Our target is a carrier domain-containing protein from Streptomyces, with this sequence: MSSPTVEKTDAGPSPLELTAWLTERIATHLEMPAEDIRTDEPLGAYGLDSIYALTVVAEIEDHLGVTLEPTVMWDEPTVAGLVDIILAELPLAA

Our starting minibinder has 66 residues: SPEAFNGNESRAEAIQIRDDIARDMMSILKELAQLPPDSPRARALTRRLRKDAVDFAEVVEYLANN

Co-folded model of the target and the binder:
Amino acid sequence: MSSPTVEKTDAGPSPLELTAWLTERIATHLEMPAEDIRTDEPLGAYGLDSIYALTVVAEIEDHLGVTLEPTVMWDEPTVAGLVDIILAELPLAA
Amino acid sequence: SPEAFNGNESRAEAIQIRDDIARDMMSILKELAQLPPDSPRARALTRRLRKDAVDFAEVVEYLANN
Repeated sequence: MSSPTVEKTDAGPSPLELTAWLTERIATHLEMPAEDIRTDEPLGAYGLDSIYALTVVAEIEDHLGVTLEPTVMWDEPTVAGLVDIILAELPLAA
Repeated sequence: SPEAFNGNESRAEAIQIRDDIARDMMSILKELAQLPPDSPRARALTRRLRKDAVDFAEVVEYLANN
């Protein structure tokens, strides 16, 4: 089963949809069940190395059409924090 | 291409170098996803990725200590 698909619309993905997608992508790289990842846990606690972290950032940029600062993965990110950052970068009209 | 890191840079310069290396690494990872794993291009990109990873770790350590 591939990761959940996040559809881009004028309204953008919901926070829940984005959380599920991101959790699944990170779980795949960590080789653990997505349900074992806490959205409020710093991702460094799971042993995410620099290449895998940048792979996640690249996947976010490619699949969601956003541009992210590379540093988002080095400021002790959680899934919840990354979701907030991504939502702020999506082309959502105010 | 990433700027060379010498270990004498200002914090602002080191941050820029870190970000340049990270962008190069992400570009490599995106291209590798589209290439046969054993192709000459994929091997060259893998070597560059490994060098970038070492350089990146060096700059990150510098920033943590400065």

The site is a largely helical patch of the target. It offers nonpolar surface at I51, L54, V57 and A58, continuing to P70 in a loop and to W74. Around these lie the polar S50, T55 and T71 and the acidic E61, E69 and D75. The binder faces this patch with two helices.

All the structures and binding effects we discuss are computed, not measured. Each variant is made from, and compared with, the best design so far, which we call the working design.

## Variant 1: R18->S

The predicted effect of R18->S on binding, judged against the starting design, is a reduction. R18, on the binder's first helix, rests against target T71. Serine is probably too short to reach that far, although the variant has no reliable bound structure in which to check. We keep the arginine.

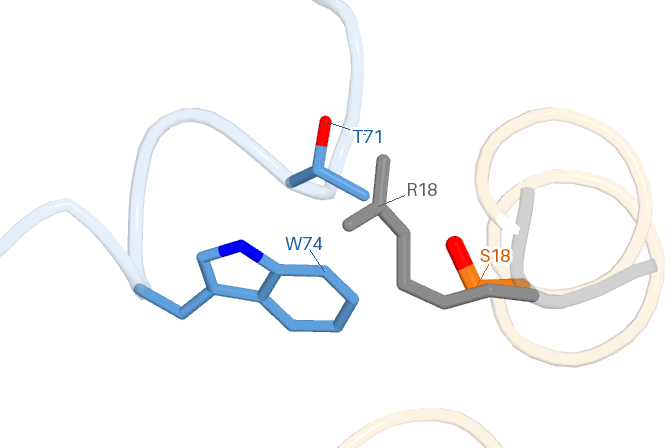
R18->S near target T71 and W74, with the old side chain in gray, the new one in orange and target residues in blue. Dashes in these pictures mark polar contacts in a single prediction; the discussion ignores those that don't recur across predictions.

## Variant 2: L29->I

Here is the binder carrying L29->I, which is predicted to outperform the working design by a wide margin. Either side chain at this first-helix position touches target L54, so the visible changes lie elsewhere. Binder M25 gains target S50 and I51, while binder A22 eases off L54 and binder K30 loses its salt bridge to target D62. Isoleucine branches closer to the backbone, which may seat the helix more favorably. We carry I29 forward.

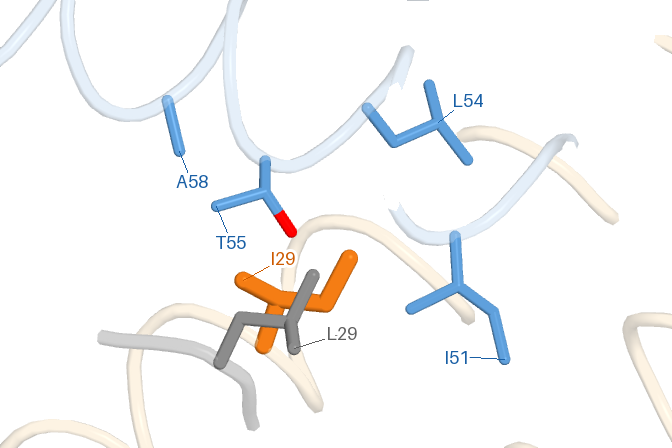
L29->I beside target I51, L54, T55 and A58.

## Variant 3: M25->R/I29->L

With M25->R/I29->L, predicted binding deteriorates sharply. In the working design, M25 covers target S50, I51 and L54, and I29 shares L54; the variant cannot be placed with confidence. A charge may be unwelcome on this mostly nonpolar surface, but restoring leucine already undoes a large gain, so we cannot isolate the arginine's effect.

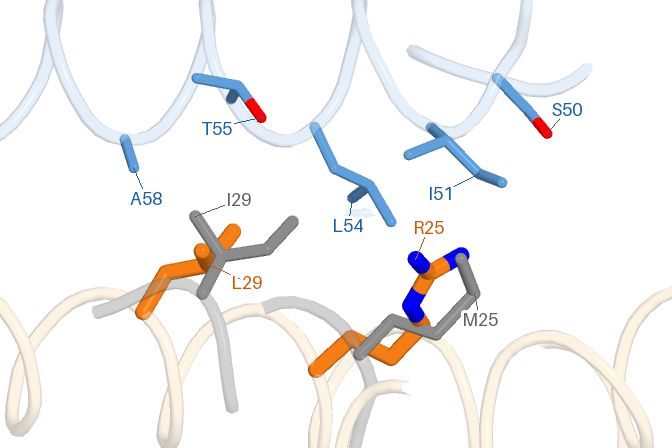
M25->R/I29->L against target S50, I51, L54, T55 and A58.

## Variant 4: I29->W

Here's the takeaway for I29->W: modelled binding becomes far weaker. Isoleucine sits against target L54, whereas tryptophan leaves the binder without a dependable placement. The likely problem is size, since a rigid double ring is hard to fit where two helices meet closely. I29 stays.

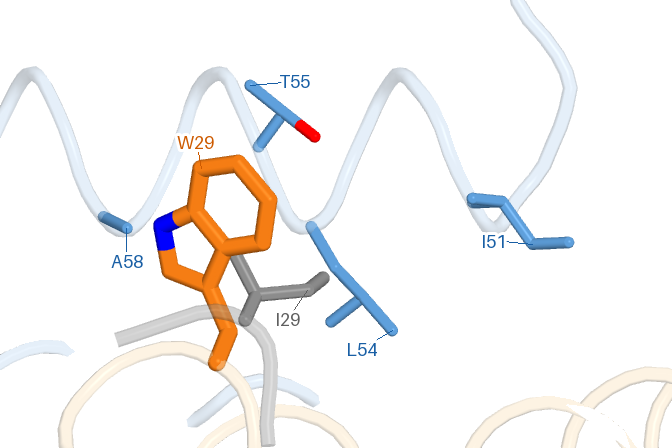
I29->W facing target I51, L54, T55 and A58.

## Variant 5: I15->L

After I15->L, the binder is expected to hold the target more tightly than the working design does. Neither residue at this first-helix position makes lasting contact with the target, so the contacts do not explain the gain. Leucine generally favors a helix more than isoleucine does, which is one possible reason. L15 joins I29 in the working design.

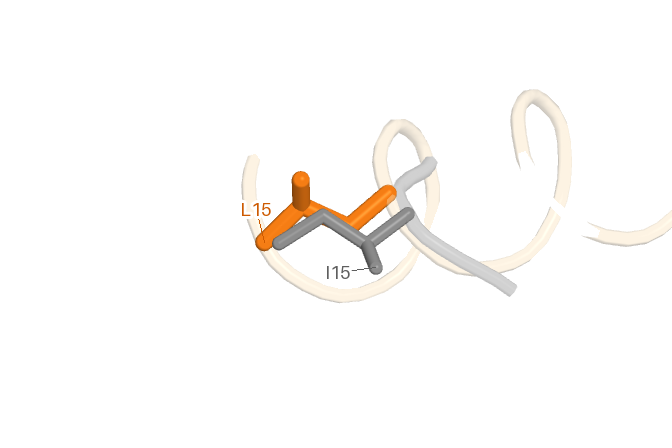
I15->L, with no target residue near enough to be drawn.

## Variant 6: A53->F

The computed effect of A53->F is a large reduction in binding. We are now on the binder's second helix, where alanine's methyl group meets target I51. With phenylalanine, no convincing complex emerges. Both residues are nonpolar, so this looks like a matter of room, with the ring perhaps propping the surfaces apart. We retain alanine.

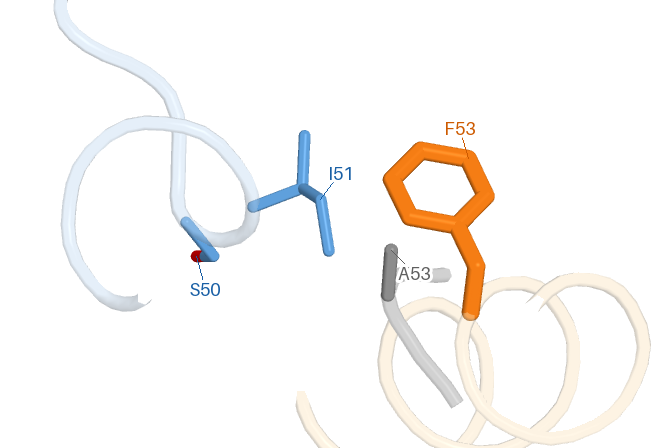
A53->F next to target S50 and I51.

## Variant 7: A22->K/R23->H

The binder carrying A22->K/R23->H falls far short of the working design in predicted binding. On the first helix, A22 only grazes target L54, P70 and T71, while R23 lies against P70 and forms a salt bridge with target E69. The variant's placement is uncertain. Lysine may crowd a tight spot, and the shorter, mostly neutral histidine may lose the bridge, but we cannot divide the blame. Neither is kept.

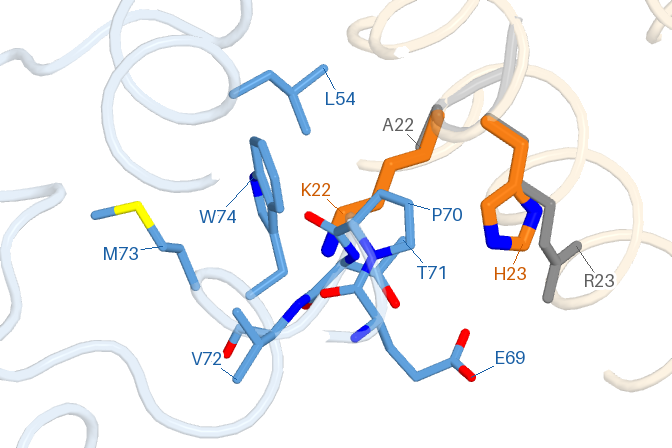
A22->K/R23->H laid onto the earlier design's pose, near target L54, E69, P70, T71 and W74.

## Variant 8: M26->L

For M26->L, predicted binding is essentially unchanged. Methionine reaches from the first helix to target L54, V57, A58 and P70. Leucine gives up L54 but keeps the others, so a nonpolar side chain of similar size apparently does much the same job. With no clear gain, the working design keeps M26.

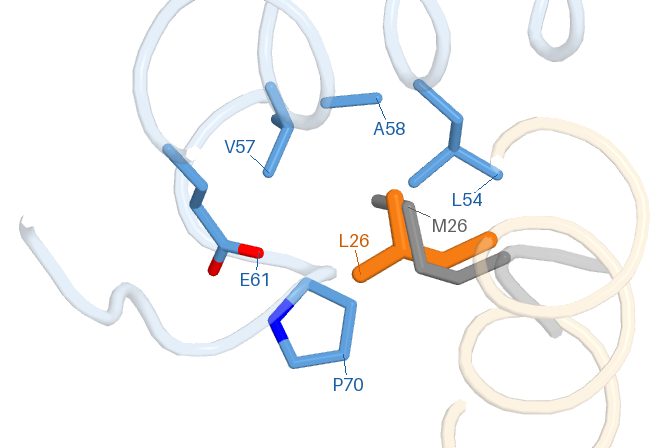
M26->L among target L54, V57, A58, E61 and P70.

## Variant 9: A22->L

The takeaway for A22->L is that computed binding deteriorates. Where alanine merely brushes the target, leucine presses on its L54, T71 and W74. At the same time, binder R18 loses its contact with T71. The larger side chain may be displacing a useful neighbor, a reminder that added contact at one position can cost us elsewhere. A22 stays.

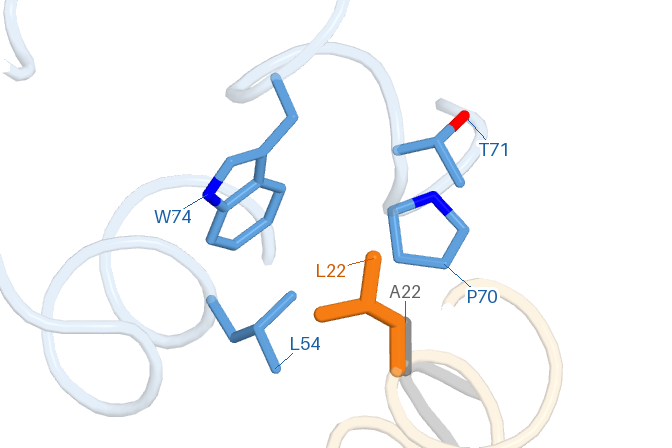
A22->L beside target L54, P70, T71 and W74.

## Variant 10: L49->N

After L49->N, the binder is predicted to hold on about as tightly as the working design. Leucine on the second helix touches target I51, and asparagine does too. Since a polar amide can stand in here, this contact probably depends little on a greasy side chain. We stay with L49.

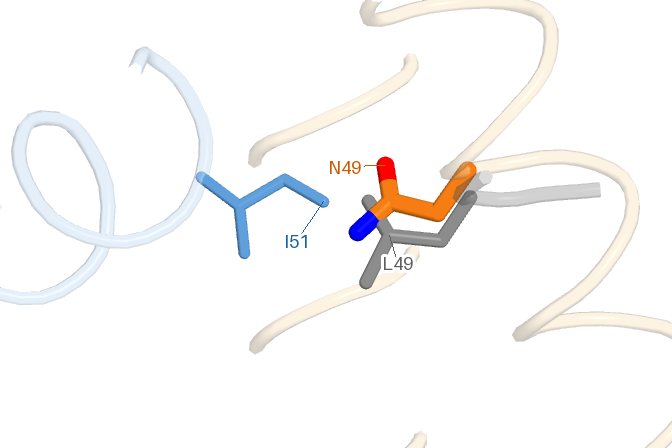
L49->N alongside target I51.

## Variant 11: N8->L/K30->A

The modelled effect of N8->L/K30->A is a steep drop in binding. N8 lies in a binder loop with no persistent target contact. K30, on the first helix, lies along target A58 and pairs its charge with target E61. The variant has no trustworthy bound arrangement. Losing the lysine is the more obvious explanation, but neither mutation is tested alone, and we leave both behind.

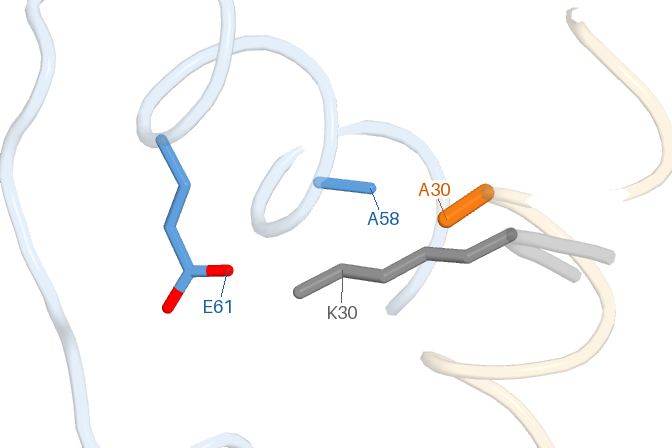
The K30->A mutation near target A58 and E61.

## Variant 12: M26->W

Now consider the binder carrying M26->W, which is predicted to bind far less well than the working design. Tryptophan keeps methionine's contacts with target L54, V57, A58 and P70, and adds E61. Meanwhile, binder R18 shifts from target T71 to W74. The bulky ring plausibly disturbs the fit of the helix even as it touches more of the target. We set it aside.

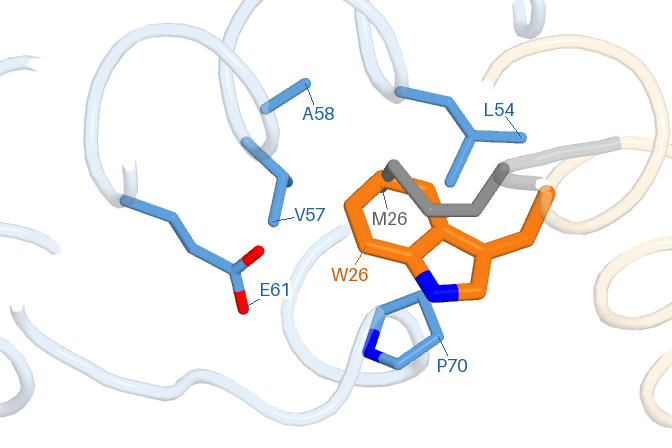
M26->W among target L54, V57, A58, E61 and P70.

## Variant 13: A22->L/M25->V

With A22->L/M25->V, expected binding deteriorates greatly. Binder A22 only skims the target, while M25 spans target S50, I51 and L54; the new side chains cannot be reliably located. A22->L alone carries a smaller penalty, so valine seems to add to the damage, perhaps because it lacks methionine's reach. The working design is unchanged.

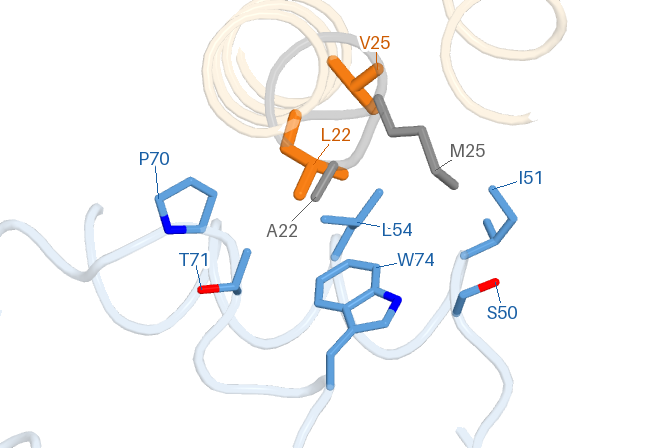
A22->L/M25->V facing target S50, I51, L54, P70, T71 and W74.

## Variant 14: R23->K/M26->L

After R23->K/M26->L, the binder is predicted to grip the target more tightly than the working design does. Lysine keeps arginine's contact with target P70 but lacks its salt bridge to E69. Leucine keeps target V57, A58 and P70 and lets go of L54. These losses do not explain an improvement. Because M26->L alone is about neutral, lysine seems to contribute, by itself or together with leucine. We carry both forward.

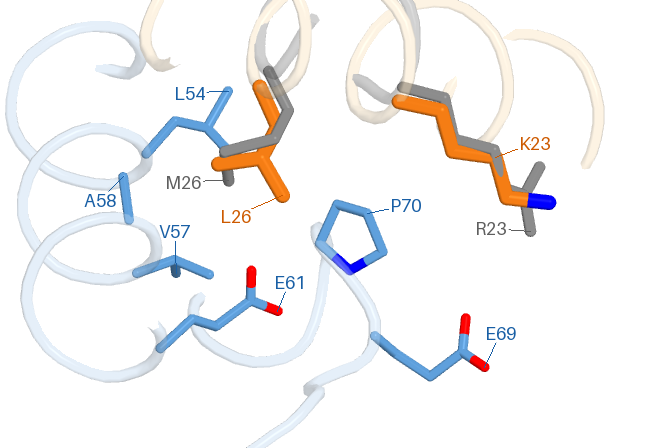
R23->K/M26->L near target L54, V57, A58, E69 and P70.

## Variant 15: R18->H/I29->V

The takeaway for R18->H/I29->V is a large loss of predicted binding. In the working design, R18 touches target T71 and forms a salt bridge with D75, while I29 meets target L54 and T55. The variant yields no well-defined complex. Both replacements are shorter, and histidine is mostly uncharged, so either could loosen the hold. We adopt neither.

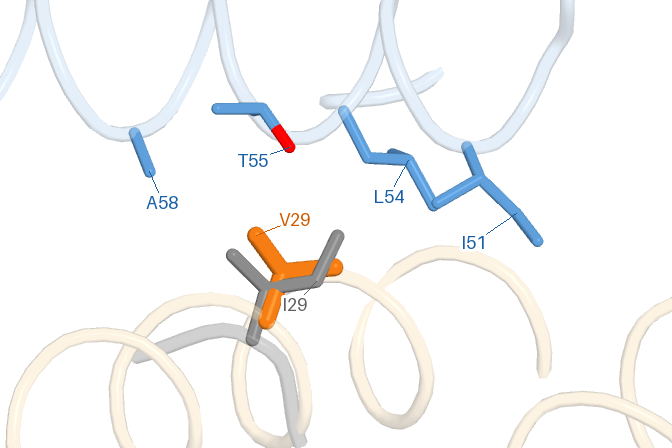
The I29->V mutation beside target I51, L54, T55 and A58.

## Variant 16: K23->E

The effect of K23->E, judged against the working design, is a reduction in computed binding. Glutamate still rests on target P70, as lysine does, but it brings a negative charge close to target E69. Repulsion between the two acids is the natural reading. K23 stays.

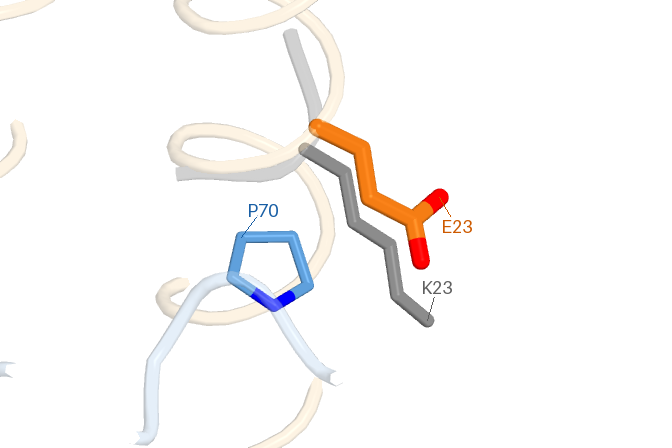
K23->E next to target P70.

## Variant 17: D19->S

Here is the binder carrying D19->S, which roughly matches the working design in predicted binding. Aspartate on the first helix makes only glancing contact with target T71, while serine forms a hydrogen bond to target E69. Such a bond may gain little when water can serve equally well as a partner. We keep D19.

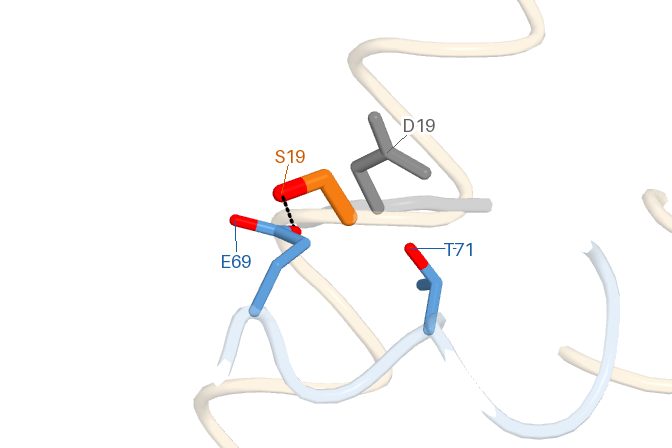
D19->S near target E69 and T71.

## What this target wants

The best design overall is variant 14, which carries I15->L/R23->K/M26->L/L29->I. It has a confidently modelled interface and is predicted to bind far better than the start.

Its sequence is: SPEAFNGNESRAEALQIRDDIAKDMLSIIKELAQLPPDSPRARALTRRLRKDAVDFAEVVEYLANN

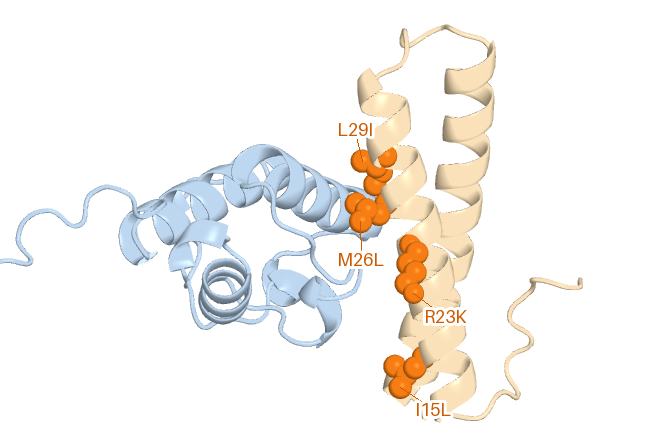
The whole final complex, with the target in pale blue, the binder in pale orange and the side chains that differ from the start as orange spheres.

The predictions favor a stripe of medium-sized nonpolar side chains on the binder's first helix. M25 spans target S50, I51 and L54, and leucine or methionine at 26 covers target V57, A58 and P70. Isoleucine at 29, against target L54 and T55, is strongly preferred to leucine or tryptophan. From the second helix, A53 and the more tolerant L49 meet target I51, while F56, never varied here, meets target S50 and W74. Away from the contacts, leucine is favored over isoleucine at binder position 15.

Around that stripe, the predictions favor long, positively charged side chains. Binder R18 pairs with target D75, and binder K30 with target E61, though K30's contribution is not isolated. K23 rests on target P70 and is favored alongside L26.

What they disfavor is extra bulk at the binder's alanines 22 and 53, tryptophan at 26 or 29, a short side chain at 18, and an acid at 23. In the modelled complexes, this target prefers a close nonpolar fit, bordered by charges that complement its acidic rim.